The target is a YCII-related domain-containing protein.

Target sequence: MLAARRPRSFVVFISLLSYSREIADDDPLHRAHVAFVVEHINASRFLSAGKRPGINGGCLIVYGDDEQETRALLDQDPYVIDGVATYELHHVTVSLADPKSSLAG

Starting minibinder sequence: SLSEEEEIALLFEELMRLFRSDPEFSRTMSRLLKQFKERLREAESEEDRERIRRSSFRSFSFLVRAFMGGDITEEQLRELFERFIEAVQ

All structures and binding effects described here are computed, and none has been measured.

In the first round, Ser59His/Phe67Tyr pushes predicted binding sharply downward. In the starting design, our first template, binder Ser59 grazes target Val38, Ile41 and Asn42, while binder Phe67 rests against target Arg31. The variant cannot be placed reliably on the target. Histidine may crowd the space around position 59, but the two swaps cannot be judged separately.

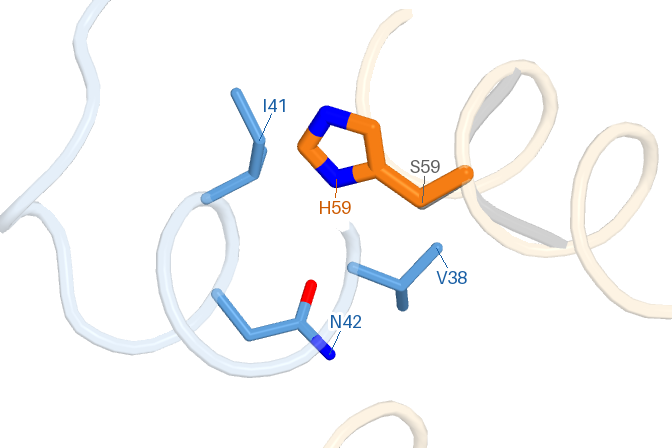
Ser59His overlaid on the template's pose near target Val38, Ile41 and Asn42, with the old side chain gray, the new one orange and target residues blue. The close-ups each come from a single predicted structure, whose polar contacts are dashed; a bond that most other predictions lack is treated as absent in the text.

Carrying Arg31Gly/Gly70Ser/Gln89Ser, the binder is predicted to bind better than the template. Binder Arg31 gives up its salt bridge to target Glu39, leaving a glycine that only brushes target Asn42. In a binder loop, Gly70 has no stable partner, whereas Ser70 touches and hydrogen-bonds to target Asp25. Position 89 makes no lasting contact either way, and binder Phe62 loses its contact with target Val37. A hydroxyl suits a carboxylate, so Ser70 is a plausible but unproven contributor. This variant becomes the template.

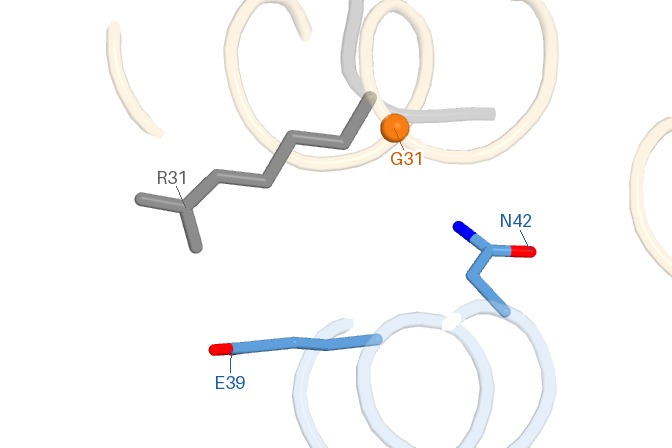
Arg31Gly beside target Glu39 and Asn42.

Introduced into this template, Gly31Ser/Ala66Ile/Phe67Tyr produces a large loss in modelled binding. Alongside the contacts of Gly31 and Phe67, binder Ala66 in helix 3 sits against target Val34 and hydrogen-bonds through its backbone to target Arg31. Such a close approach may leave no room for isoleucine, though the variant yields no dependable pose to check.

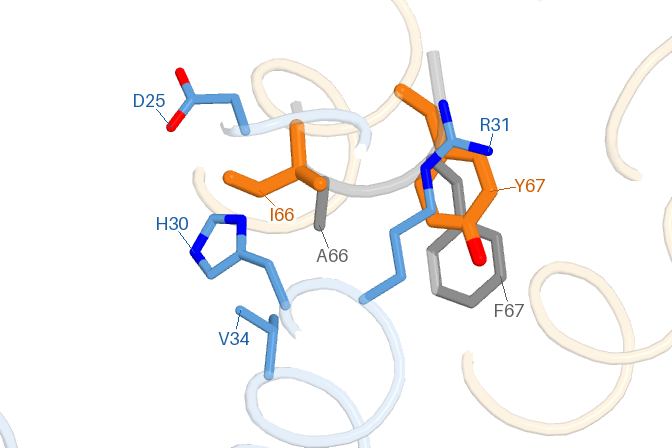
Ala66Ile/Phe67Tyr among target Asp25, His30, Arg31 and Val34.

The next round's Arg27Lys/Arg39Gly/Phe67Asp is computed to be a strongly affinity-reducing change. In the template's helix 2, Arg27 forms a salt bridge with target Glu39, and Arg39 hydrogen-bonds to target Ser44 and the backbone of target Asn42. Glycine has no side chain to make those bonds, and aspartate lacks the broad face that Phe67 offers target Arg31. Either could explain why no convincing complex emerges.

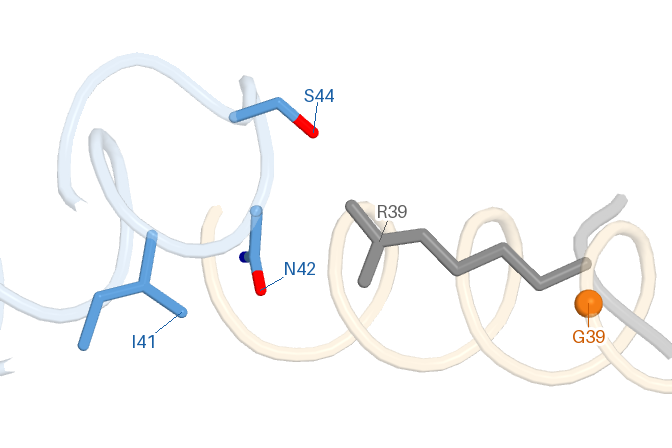
Arg39Gly near target Ile41, Asn42 and Ser44.

Leu32Gln/Gln35Thr pushes expected binding downward. On helix 2, binder position 32 skims target Val38 and Asn42 before and after. Thr35 keeps Gln35's hydrogen bond to the target's Asn42 backbone but loses the packing against that residue, while binder Phe62 regains target Val37. Poorer packing or a less stable helix may be responsible, and the template stays.

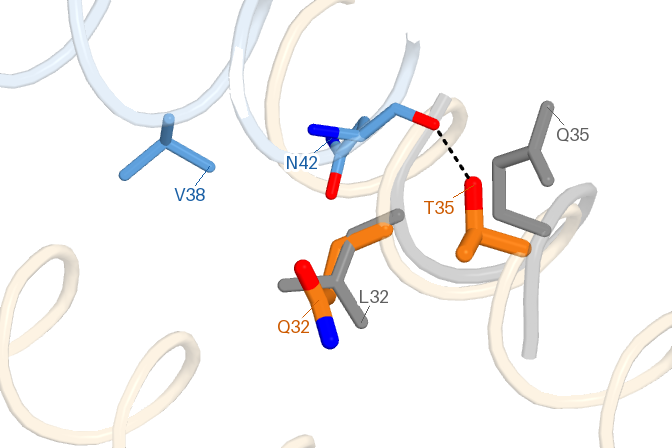
Leu32Gln/Gln35Thr beside target Val38 and Asn42.

Carrying Arg39Leu/Leu63Phe/Phe67Glu, the binder is severely impaired in predicted binding. Its position on the target becomes uncertain, so only the old contacts guide us. Leucine cannot reproduce Arg39's side-chain hydrogen bonds, phenylalanine adds bulk where Leu63 lightly meets target Val34 and Ala35, and glutamate removes the ring lying against target Arg31. Any of these could matter.

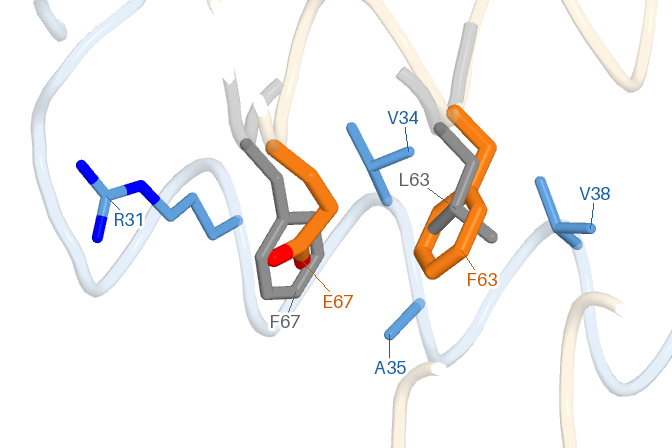
Leu63Phe/Phe67Glu facing target Arg31, Val34, Ala35 and Val38.

Introduced alone, Thr28Val produces a gain in computed binding. Binder Thr28, in helix 2, lies against target Ala35 and Val38, with a backbone hydrogen bond to target Asn42. Valine keeps all of this and also reaches target Glu39, although binder Glu24 loses touch with target Ala32. The swap trades a hydroxyl for a methyl at nearly constant size, which probably suits this largely nonpolar patch. Val28 joins the template.

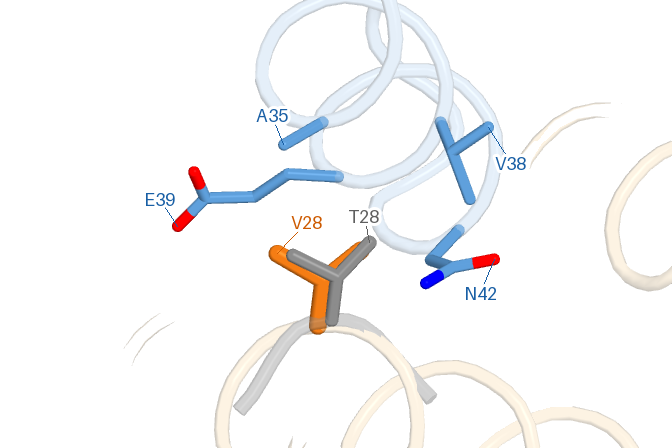
Thr28Val among target Ala35, Val38, Glu39 and Asn42.

For the modelled complex, Arg27Tyr/Gln35Asn is roughly affinity-neutral. Binder Tyr27 replaces the salt bridge to target Glu39 with a hydrogen bond and packing. The shorter Asn35 only grazes target Asn42, where Gln35 sits snugly, and binder Arg39 now lies near the similarly charged target Arg6. Gains and losses may cancel, and neither swap is kept.

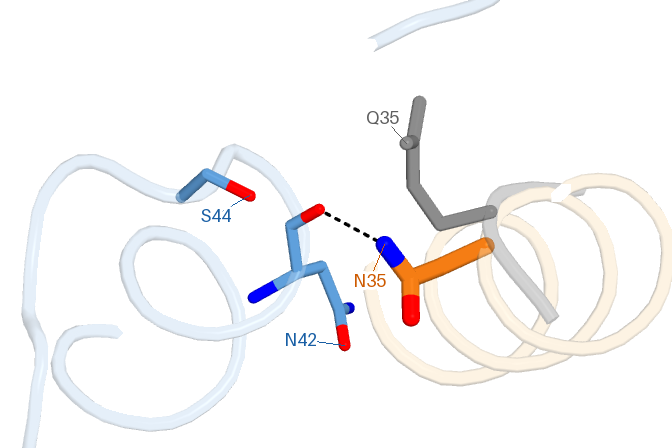
Gln35Asn near target Asn42 and Ser44.

Arg39Leu/Leu63Val/Ala66Trp drives predicted binding steeply downward. The template uses Arg39 for hydrogen bonds, Leu63 to cover target Ala35, and Ala66 to nestle against target Val34. The variant has no trustworthy pose. Tryptophan is probably too large for alanine's place, but the other swaps may share the blame.

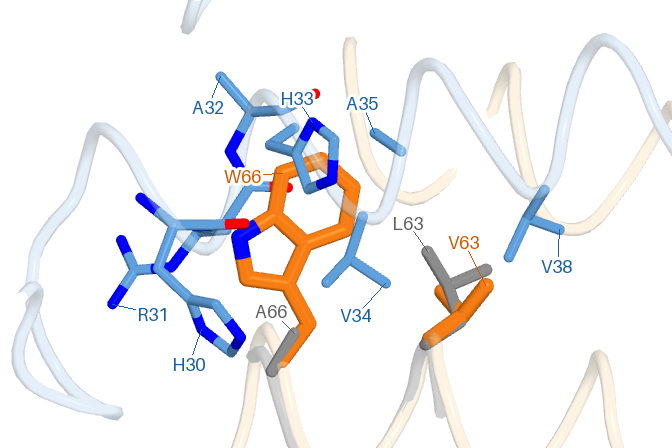
Leu63Val/Ala66Trp overlaid on the template's pose, with target His30 through Ala35 and Val38.

Carrying Phe62Ile, the binder is essentially unchanged in expected binding. Phe62, on helix 3, makes only glancing contact with target Val34, and isoleucine does likewise with target Val34 and Val38. The ring seems to add little at the interface, and the template stays as it is.

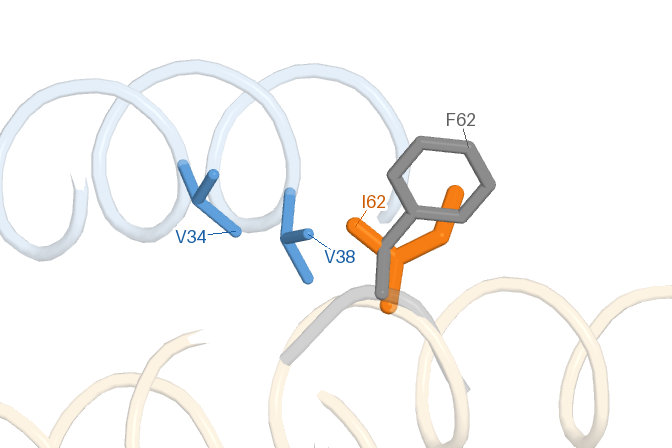
Phe62Ile beside target Val34 and Val38.

In the following round, Leu63Glu produces a large loss in predicted binding. Binder Leu63 rests on the methyl group of target Ala35, whereas the glutamate variant finds no reliable placement. The likely cost is stripping water from a charged group against a nonpolar surface that offers nothing in return.

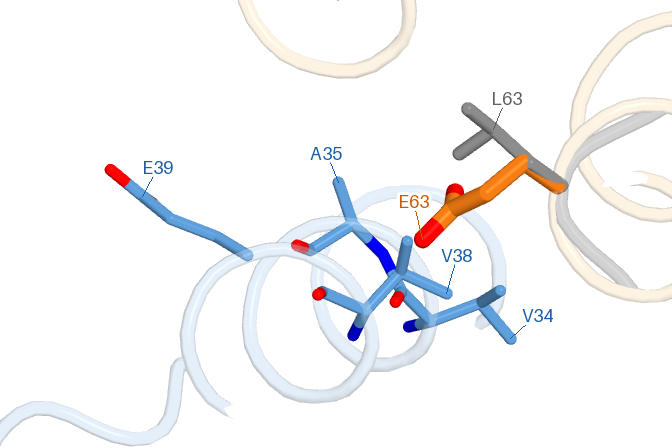
Leu63Glu overlaid on the template's pose near target Val34, Ala35, Val38 and Glu39.

Phe67Leu is computed to reduce affinity greatly. Both side chains lie against target Arg31, so the contacts alone do not explain the drop. An aromatic ring can attract arginine's flat, charged end through a cation–π interaction, and leucine's inability to do so may be the difference.

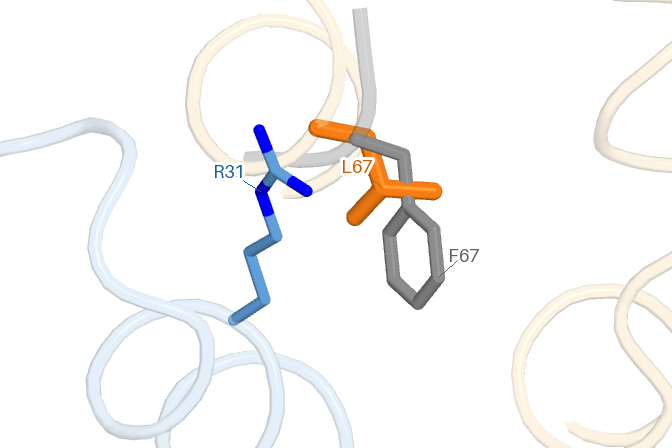
Phe67Leu beside target Arg31.

Leu63Val/Phe67Tyr moves modelled binding downward. Binder Val63 contacts target Val38 in place of Leu63's partner, target Ala35, while Tyr67 keeps a ring against target Arg31. The shortened reach at position 63 is the likelier cause, although this round does not isolate it.

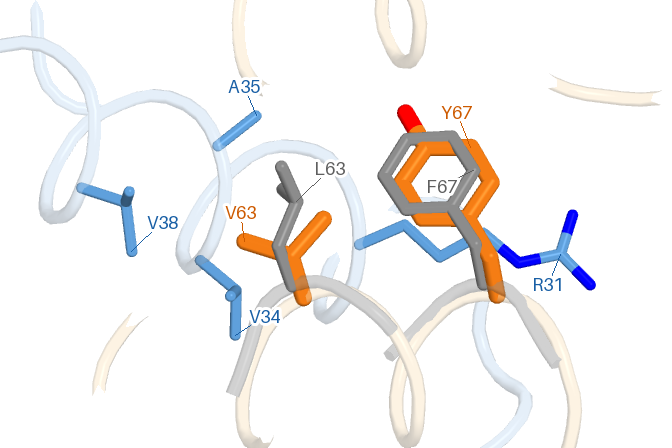
Leu63Val/Phe67Tyr facing target Arg31, Val34, Ala35 and Val38.

With Val28Trp/Ala66Gln, the binder is predicted to bind far worse than the template. Binder Val28 fits against target Ala35, Val38 and Glu39, and Ala66 against target Val34, and both make backbone hydrogen bonds. Larger side chains could hold the helices apart, but no credible complex is available to show this.

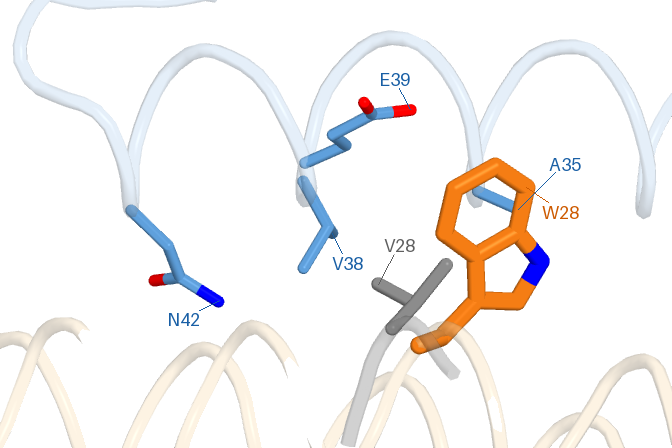
Val28Trp among target Ala35, Val38, Glu39 and Asn42.

Introduced into the template, Glu24Asn/Arg27Gln produces a loss in expected binding. On helix 2, Glu24's packing against target Ala35 fades to a light touch with asparagine. Neutral Gln27 only skims target Glu39, where arginine forms a salt bridge. Shorter reach and lost charge pairing may both contribute.

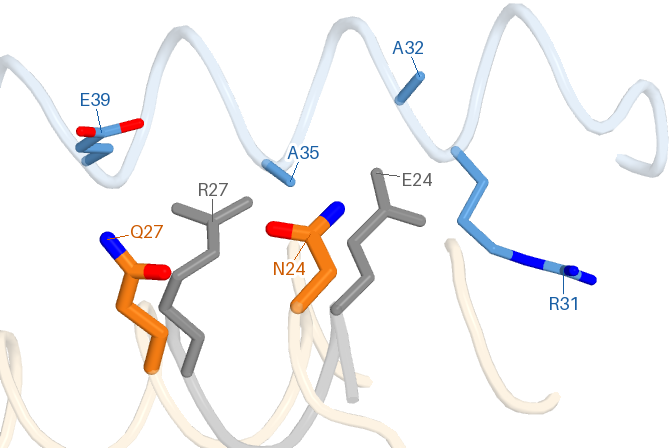
Glu24Asn/Arg27Gln near target Arg31, Ala32, Ala35 and Glu39.

For the modelled complex, Gln35Ala/Phe67Tyr is a strongly affinity-enhancing change. Binder Ala35 still meets target Asn42, Tyr67 still lies on target Arg31, and binder Arg39 gains a hydrogen bond to the backbone of target Ile41. Small, helix-favoring alanine may let Arg39, one turn away, settle closer. Tyrosine's earlier appearances all accompany losses, but always alongside other swaps, so its own contribution is unresolved. Both swaps are kept.

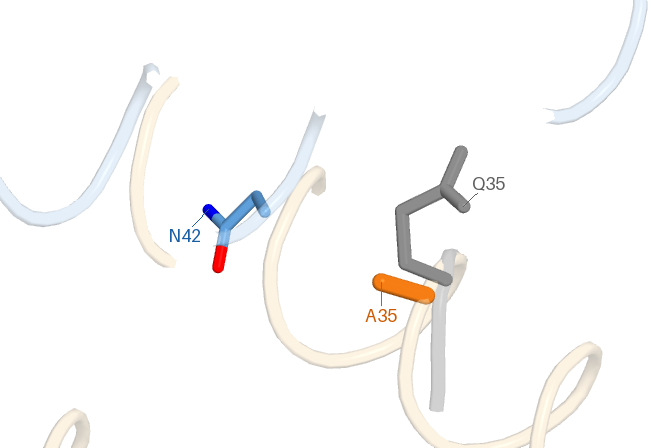
Gln35Ala beside target Asn42.

The best design carries Thr28Val/Arg31Gly/Gln35Ala/Phe67Tyr/Gly70Ser/Gln89Ser. Its interface is modelled with confidence, and it is predicted to bind far better than the starting design.

Final sequence: SLSEEEEIALLFEELMRLFRSDPEFSRVMSGLLKAFKERLREAESEEDRERIRRSSFRSFSFLVRAYMGSDITEEQLRELFERFIEAVS

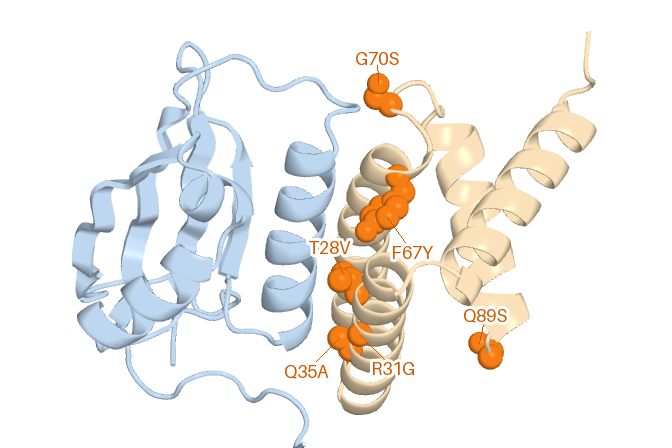
The whole final complex, with the target pale blue, the binder pale orange and side chains that differ from the start as orange spheres.

The predictions favor a binder that lays two helices closely against the target helix running from Arg31 to Asn42. At the center, they favor nonpolar binder side chains of matching size: valine at 28, leucine at 63 and alanine at 66, with a small serine at 59 touching target Val38. Binder position 67 does best with an aromatic ring against target Arg31, and the best combination pairs tyrosine there with alanine at 35.

Around this center, the favored design supplies polar partners: Arg27 for target Glu39, Arg39 for target Ser44 and the nearby backbone, and Ser70 for target Asp25. Binder Glu24 rests on target Ala35, and binder Glu47 pairs with target Lys100, though no round tests that salt bridge. The clearest things to avoid in the binder are a negative charge at 63 and loss of the ring at 67. Combined swaps also argue, less directly, against bulk at 28, 59 or 66 and against removing Arg39.